The target is a bacterial DUF2249 domain-containing protein: MEKSFIEMSSDKKYKELFIDVSDYEQPEPFEKVIQLLFKMNRGEYIRMHHRKKPLPLIQFIQENGFDCIVHQGSEIPWEIIIWHKTDLEVEQYCLTQFPA

Starting antibody Fv, numbered sequentially along each chain: VH: DVQLQESGPSLVKPSQTLSLTCSVTGDSVARNLWSWIRKFPGNRLEYMGYVRALDVTAYNPSLKSRISITRDTSKNQYYLDLNSVTTEDTATYYCANGLGEYWGQGTLVTVSA VL: DIVLTQSPATLSVTPGNSVSLSCRASQSVGFVLHWYQQKSHESPRLLIKYASKLASGIPSRFSGSGSGTDFTLSINSVETEDFGMYFCQQLLRANRTFGGGTKLEIK

Backbone model:
């Protein structure tokens, strides 16, 4: 039940919003991430885990003024880092912390 | 229990600016995505655009030179300004949240000399 | 922009019969397509989210299917309160275009 949660670090300049949607079936992963995405503020980014590559979500992100990094891993199949495209400080931080 | 309500003039003269307000209760305009949509005579819906967090906007390309959508988070309101209106802008105007779950009641704006 | 074409433009039906309404997109929208009902003198009401998910409070006689470019709204056993306009909307692109609508009317 408690597979999805948001984790925040009070000591960081930039706030991570973590969500794991691996246990859900479409469209629930999309809907849950979109709801979080529209509540995201300046200085925040989303780190998302999914068992499948979320192609509709990636396209939505690119078309709606966000940007992302997409990683494929061995233990965690897919990790997507998402931020507001116009939040240049968060973008620089994310590209440094989560290199392709 | 999110509610949206449009307010503004019901009659506007050609070449003037149409200005509408959407008042939101039950949610914060500072978060999420907030849209304007209009319905023409003949039941055609047209998406006009949105404003969202960080004041990011997106506009229907057919309106891009004339439209502005803004927000005032302290009043929990967002606004539509449509410049240089013609009789072809006569429509019922709706505010709605970004996922289309909640709509205002709509306000008919007539553009007439 | 993504153009949504709805057909038929008008559909006449006797209450109790079932109907299907079509929405076709000019480019793939994946499953990011909503359906709305609008009755005379009312605001649009969200029926179906993301092609197939029933919106809150919507009767189960409504259902949606499709993905990519071809979408269907189905109403099993149409009731008198179902008459009105039906619109599809894609939400994949920032300009969230609507279809031209289908009018459902009593036969």
């Amino acid at each position: 039940m408690e597979k999805s949660f948001i984790e925040m670090s009070s000591d960081k300049k930039y706030k991570e919003l973590f969500i794991d949607v691996s246990d859900y079936e479409q469209p629930e992963p999309f809907e849950k991430v979109i709801q979080l995405l529209f509540k995201m503020n300046r200085g925040e980014y989303i780190r998302m885990h999914h068992r499948k590559k979320p192609l509709p979500l990636i396209q939505f992100i690119q078309e709606n003024g966000f940007d992302c990094i997409v990683h494929q891993g061995s233990e965690i199949p897919w990790e997507i880092i998402i931020w507001h495209k116009t939040d240049l400080e968060v973008e620089q931080y994310c590209l440094t912390q989560f290199p392709a | 229990d999110v509610q949206l309500q449009e307010s503004g003039p019901s009659l506007v003269k050609p070449s003037q600016t149409l200005s509408l307000t959407c008042s939101v209760t039950g949610d914060s305009v500072a978060r999420n995505l907030w849209s304007w949509i209009r319905k023409f005579p003949g039941n055609r819906l047209e998406y006009m655009g949105y404003v969202r967090a960080l004041d990011v906007t997106a506009y229907n390309p057919s309106l891009k030179s004339r439209i502005s959508i803004t927000r005032d988070t302290s009043k929990n309101q967002y606004y539509l300004d449509l410049n240089s209106v013609t009789t072809e802008d006569t429509a019922t105007y709706y505010c709605a949240n970004g996922l289309g779950e909640y709509w205002g009641q709509g306000t008919l704006v007539t553009v007439s000399a | 922009d993504i153009v949504l074409t709805q057909s038929p433009a008008t559909l006449s039906v006797t209450p109790g019969n079932s109907v299907s309404l079509s929405c076709r997109a000019s480019q793939s929208v994946g499953f990011v397509l909503h359906w709305y009902q609008q009755k005379s003198h009312e605001s649009p009401r969200l029926l179906i989210k993301y092609a197939s998910k029933l919106a809150s409070g919507i009767p189960s006689r409504f259902s949606g299917s499709g993905s990519g470019t071809d979408f269907t709204l189905s109403i099993n056993s149409v009731e008198t309160e179902d008459f009105g306009m039906y619109f599809c909307q894609q939400l994949l692109r920032a300009n969230r275009t609507f279809g031209g609508g289908t009018k459902l009317e009593i036969k």

All structures and outcomes here were computed rather than measured, and real binding may differ.

The first variant carried heavy-chain L33->T, in CDR-H1, where leucine lay against target F38. Grafting it onto the starting design was predicted to loosen its grip greatly, and the complex could not be modelled reliably. Threonine, polar and branched close to the backbone, may have fitted poorly beside the aromatic ring.

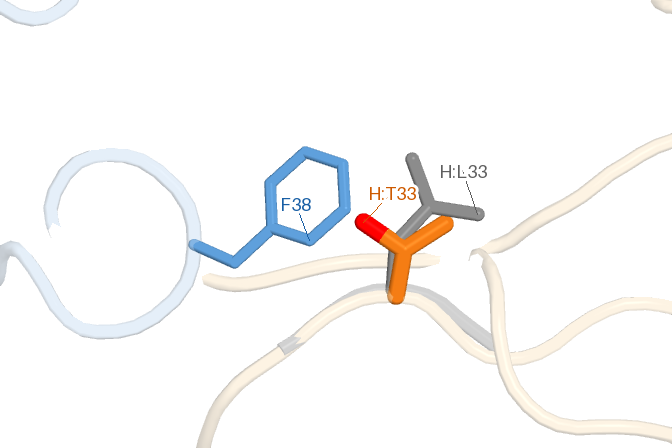
Heavy-chain L33->T beside target F38, with the old side chain gray, the new one orange and target residues blue. Throughout, dashed lines are the polar contacts of just the one model drawn; the description keeps to bonds found in a majority of the models.

Next came heavy-chain L99->I + light-chain F31->V. L99, in CDR-H3, grazed target I34 and F38, while F31, in CDR-L1, covered target Q26, P27, F30 and P56. This variant showed far poorer predicted binding, with no dependable placement. Valine probably could not span the ring's broad footprint, although either mutation could have been responsible.

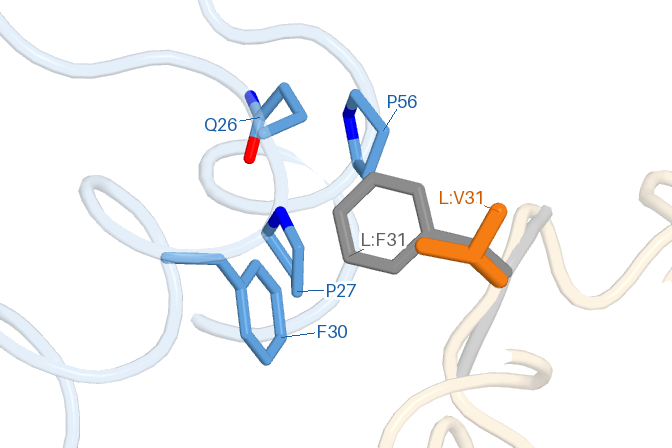
Light-chain F31->V, overlaid on the earlier design's pose, with target Q26, P27, F30 and P56.

Light-chain F31->R changed the same ring on its own. Introducing it was expected to lower binding sharply, and the binder's position again became uncertain. A flexible, charged side chain was probably a poor substitute for a flat ring among prolines and a phenylalanine.

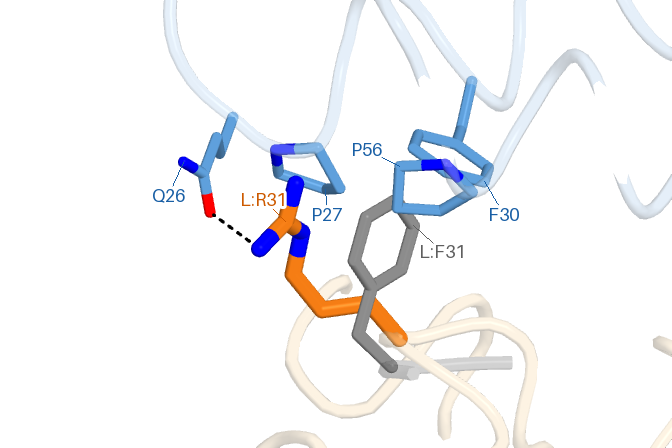
Light-chain F31->R with target Q26, P27, F30 and P56.

Heavy-chain N32->F + light-chain F31->L paired another replacement of that ring with a CDR-H1 change, at a residue whose backbone hydrogen-bonded to that of target F38. For this binder, the pair was predicted to hinder binding severely, leaving no trustworthy complex. Hydrophobicity alone may not have sufficed at position 31, though the bulky F32 could also have interfered.

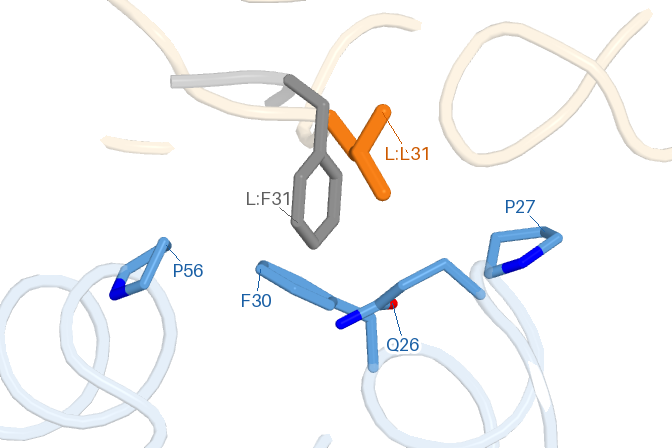
Light-chain F31->L with target Q26, P27, F30 and P56.

Light-chain R96->G removed a CDR-L3 side chain that hydrogen-bonded to target N64. Our model estimated that binding hardly changed, so the starting design remained the current lead. Glycine made no consistent contact, and light-chain L92 lost its backbone bond to N64. However, heavy-chain Y50 bonded to N64, and heavy-chain N32 and L99 settled against target F38, which may have compensated.

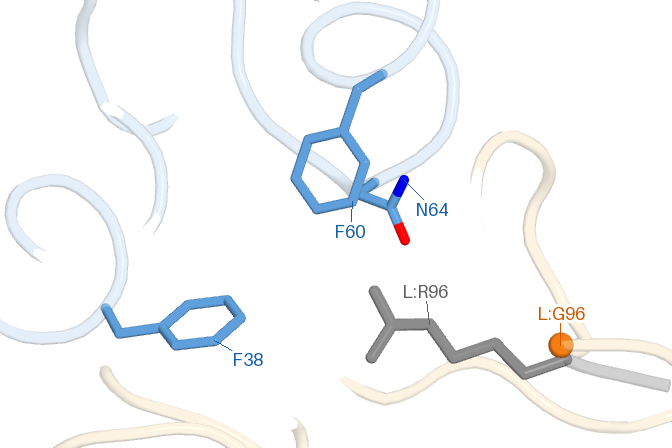
Light-chain R96->G near target F38, F60 and N64.

In heavy-chain R31->Y + light-chain F31->S, the CDR-H1 arginine had only brushed target F38 and K39, while the phenylalanine had covered the patch around target F30. Grafting these onto the current lead greatly loosened its predicted grip, and no credible arrangement emerged. Small, polar serine probably left that patch bare. The tyrosine's share was unknown, but every replacement of F31 had accompanied a large loss.

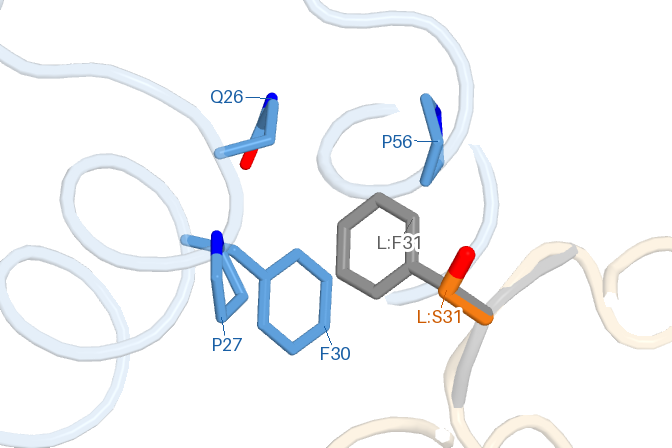
Light-chain F31->S, overlaid on the earlier design's pose, with target Q26, P27, F30 and P56.

Light-chain K53->H altered a CDR-L2 lysine that rested on target P27 and formed salt bridges with E28 and E31. The variant showed much poorer predicted binding. Histidine still touched P27, but the salt bridges vanished, as did the bond from light-chain R96 to target N64. Shorter and mostly neutral, histidine probably could not serve this acidic patch.

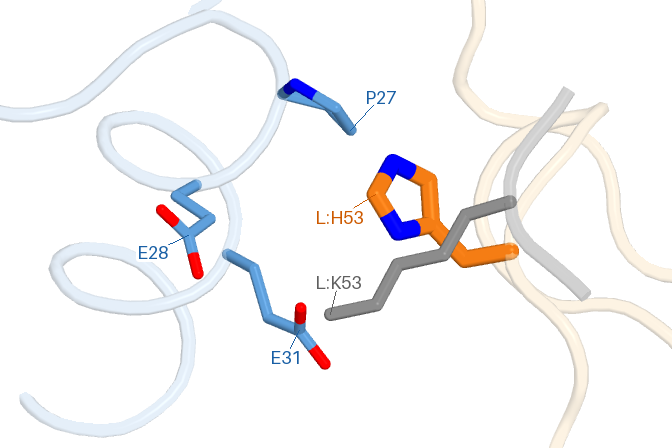
Light-chain K53->H with target P27, E28 and E31.

Light-chain R93->K + R96->W changed CDR-L3, where R93 lay along target E63 in a salt bridge and R96 hydrogen-bonded to target N64. Introducing both was expected to raise binding, and this became the current lead. K93 touched E63 without the salt bridge. W96 kept a bond to N64 and also met target F60, while heavy-chain L99 closed onto target F38. Tryptophan offers both a broad ring and a hydrogen-bond donor, a plausible advantage here, though neither mutation was tested alone.

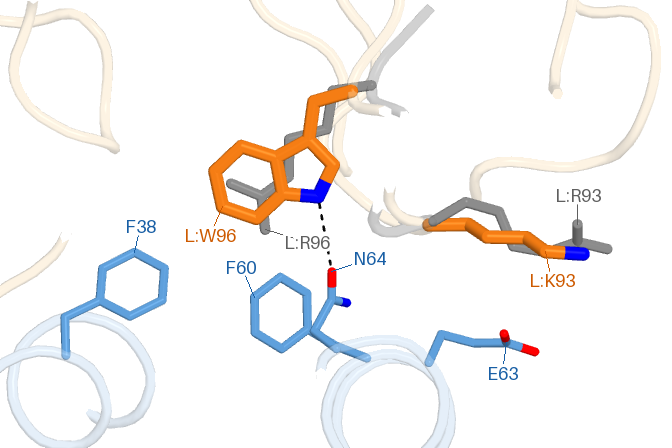
Light-chain R93->K + R96->W with target F38, F60, E63 and N64.

Heavy-chain L54->S replaced a CDR-H2 leucine that leaned on target R42 and H84. For this binder, the mutation was predicted to help binding, and it was carried forward. Serine stayed against R42, hydrogen-bonded to its backbone, and bonded to target N41 through both side chain and backbone. A small hydroxyl group seemed to suit this polar loop, outweighing shifts elsewhere: heavy-chain N32 lost its backbone bond to target F38, and heavy-chain E101 approached the like-charged target E31.

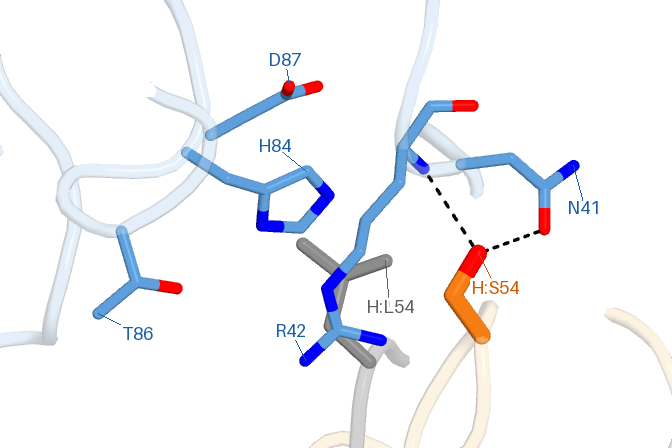
Heavy-chain L54->S with target N41, R42, H84, T86 and D87.

Heavy-chain L33->T + light-chain K49->R revisited the leucine on target F38 and changed a framework lysine salt-bridged to target E31. Our model estimated that the pair diminished binding, so it was dropped. Both new residues kept those contacts, but heavy-chain S54 lost hydrogen bonds to target N41 and R42. Given its earlier result, threonine was the likelier cause, perhaps by displacing the neighbouring loop.

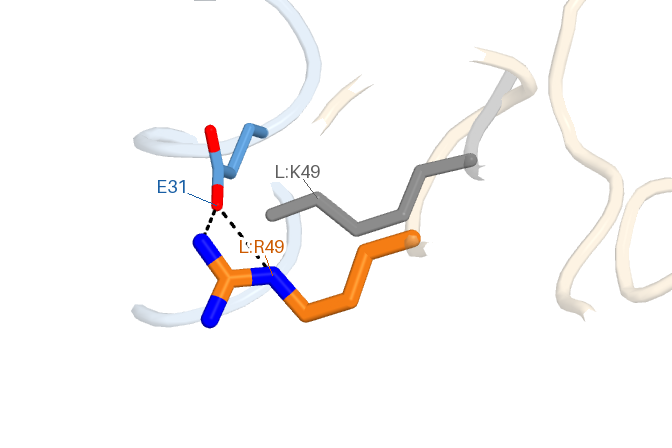
Light-chain K49->R beside target E31.

Heavy-chain V56->I + light-chain K53->R involved a CDR-H2 valine at the fringe of target R42 and H84, and the lysine beside target P27, E28 and E31. Grafting them onto the current lead left its predicted grip about the same, and neither was kept. Isoleucine made fuller contact with R42 and H84, while arginine preserved the lysine's interactions. Set against the histidine result, this suggested that position 53 needed a long, positive side chain.

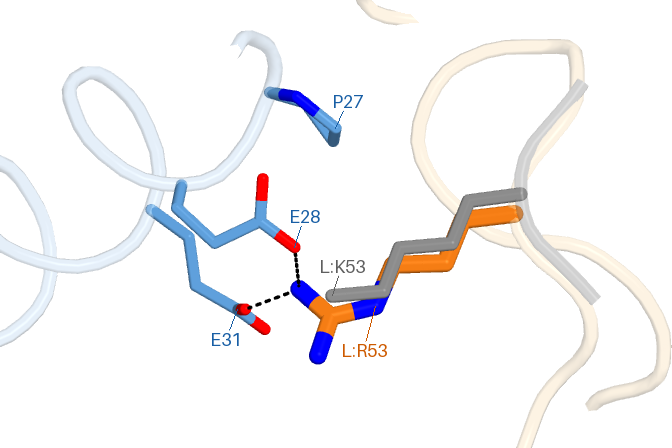
Light-chain K53->R with target P27, E28 and E31.

Heavy-chain N32->D + L33->A changed adjacent CDR-H1 residues, then resting on target K39 and F38 respectively. The variant showed better predicted binding and became the current lead. D32 only skimmed F38, whereas A33 still sat against it. Heavy-chain A53 gained a backbone-to-backbone hydrogen bond with F38 and contact with target M40, and light-chain Y50 bonded to target E31. Small, unbranched alanine may have let CDR-H2 approach more closely, which would make threonine's problem shape or polarity rather than size. The aspartate's contribution could not be separated.

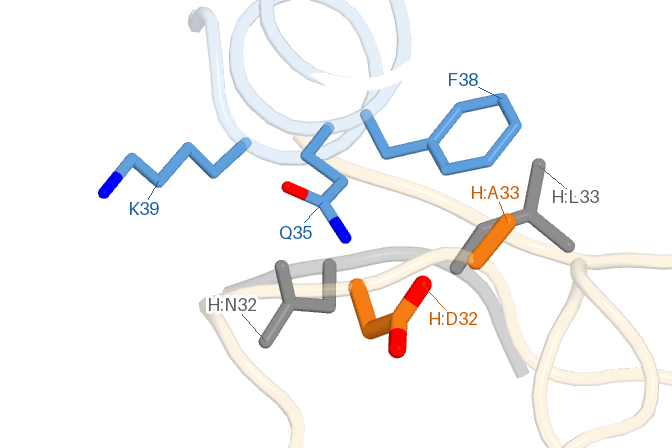
Heavy-chain N32->D + L33->A with target Q35, F38 and K39.

Heavy-chain V56->Y + light-chain Y50->L combined the peripheral valine near target R42 and H84 with a CDR-L2 tyrosine that covered target P27, F30 and E31 and hydrogen-bonded to E31. Introducing them was expected to leave binding essentially intact, and the current lead stayed. Y56 reached target G65, and L50 covered the same patch without the hydrogen bond. Coverage may have mattered more than the hydroxyl, unless the two changes offset each other.

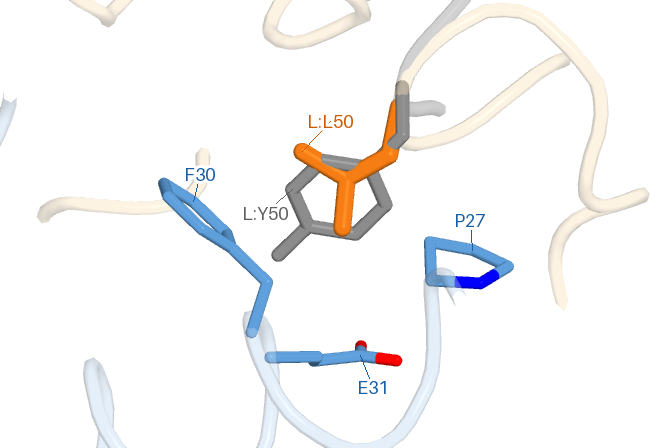
Light-chain Y50->L with target P27, F30 and E31.

In heavy-chain A30->W + light-chain L92->V, the CDR-H1 alanine had grazed target K39, and the CDR-L3 leucine had touched target Q59 and F60 while its backbone bonded to N64. For this binder, the pair was predicted to be roughly binding-neutral and was not retained. W30 remained marginal, and V92 lost F60 but kept the rest. Light-chain S28 gained a backbone bond to Q59, perhaps offsetting that loss and a broken salt bridge between light-chain K53 and target E31.

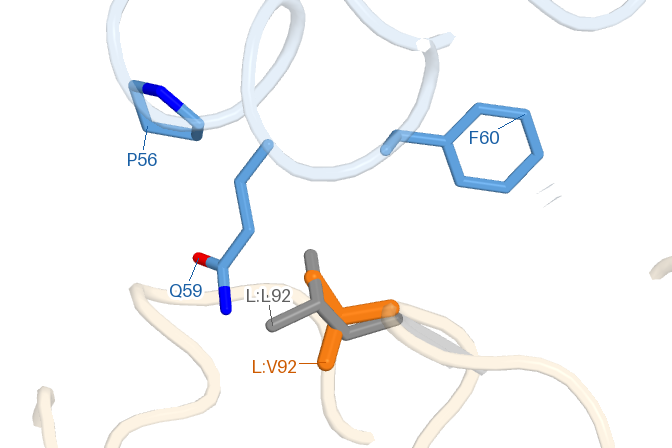
Light-chain L92->V with target P56, Q59 and F60.

Heavy-chain S54->Q + L99->F replaced the serine bonded to target N41 and R42 and the leucine against target F38. Our model estimated that the pair diminished binding. Q54 touched N41, R42 and H84 without hydrogen bonding, and F99 spread across target I34, F38 and F60. Heavy-chain A53 lost its backbone bond to F38 and its contacts with target K39 and M40. Either larger side chain may have pushed CDR-H2 away, costing more than the added hydrophobic contact returned.

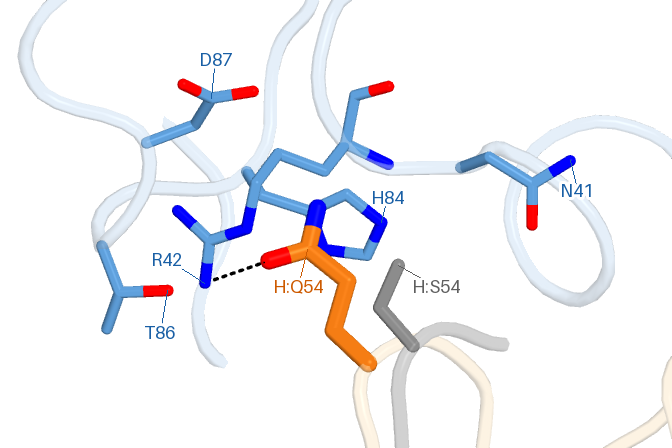
Heavy-chain S54->Q with target N41, R42, H84, T86 and D87.

The best design therefore carried heavy-chain N32->D + L33->A + L54->S and light-chain R93->K + R96->W. It had a confidently modelled interface and was predicted to bind far better than the start.

Its sequence was: VH: DVQLQESGPSLVKPSQTLSLTCSVTGDSVARDAWSWIRKFPGNRLEYMGYVRASDVTAYNPSLKSRISITRDTSKNQYYLDLNSVTTEDTATYYCANGLGEYWGQGTLVTVSA VL: DIVLTQSPATLSVTPGNSVSLSCRASQSVGFVLHWYQQKSHESPRLLIKYASKLASGIPSRFSGSGSGTDFTLSINSVETEDFGMYFCQQLLKANWTFGGGTKLEIK

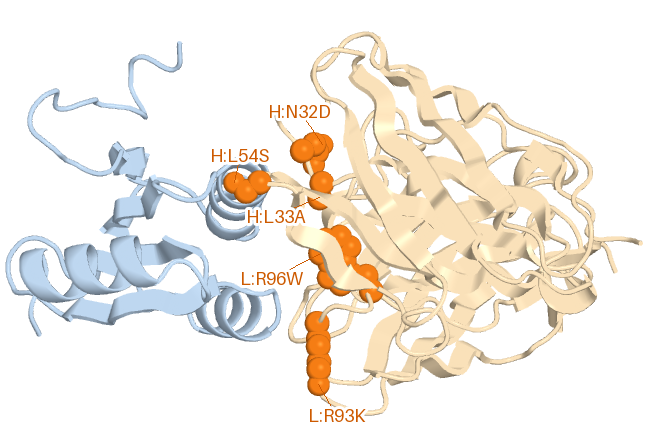
The final complex, with the target pale blue, the binder pale orange and side chains that differ from the start as orange spheres.

The predictions favored nonpolar cover for the target's exposed phenylalanines. Light-chain F31 lay over target F30 and P56, supported at F30 by light-chain V32 and Y50. Light-chain W96, gained alongside K93, reached target F38 and F60 while bonding to N64. Heavy-chain L99 and R52 also met F38, as did the small A33, gained alongside D32.

Around these hydrophobic contacts, the predictions favored well-placed polar groups: long, positive side chains at light-chain 49 and 53 facing target E31, and a small hydrogen-bonding residue at heavy-chain 54 beside target N41 and R42, with the heavy-chain A53 backbone close to target F38. Heavy-chain 30 and 56 and light-chain 50 and 92 appeared more tolerant, though they were only changed in pairs. The predictions argued against replacing light-chain F31, placing histidine at light-chain 53 or threonine at heavy-chain 33, and enlarging heavy-chain 54 and 99 together.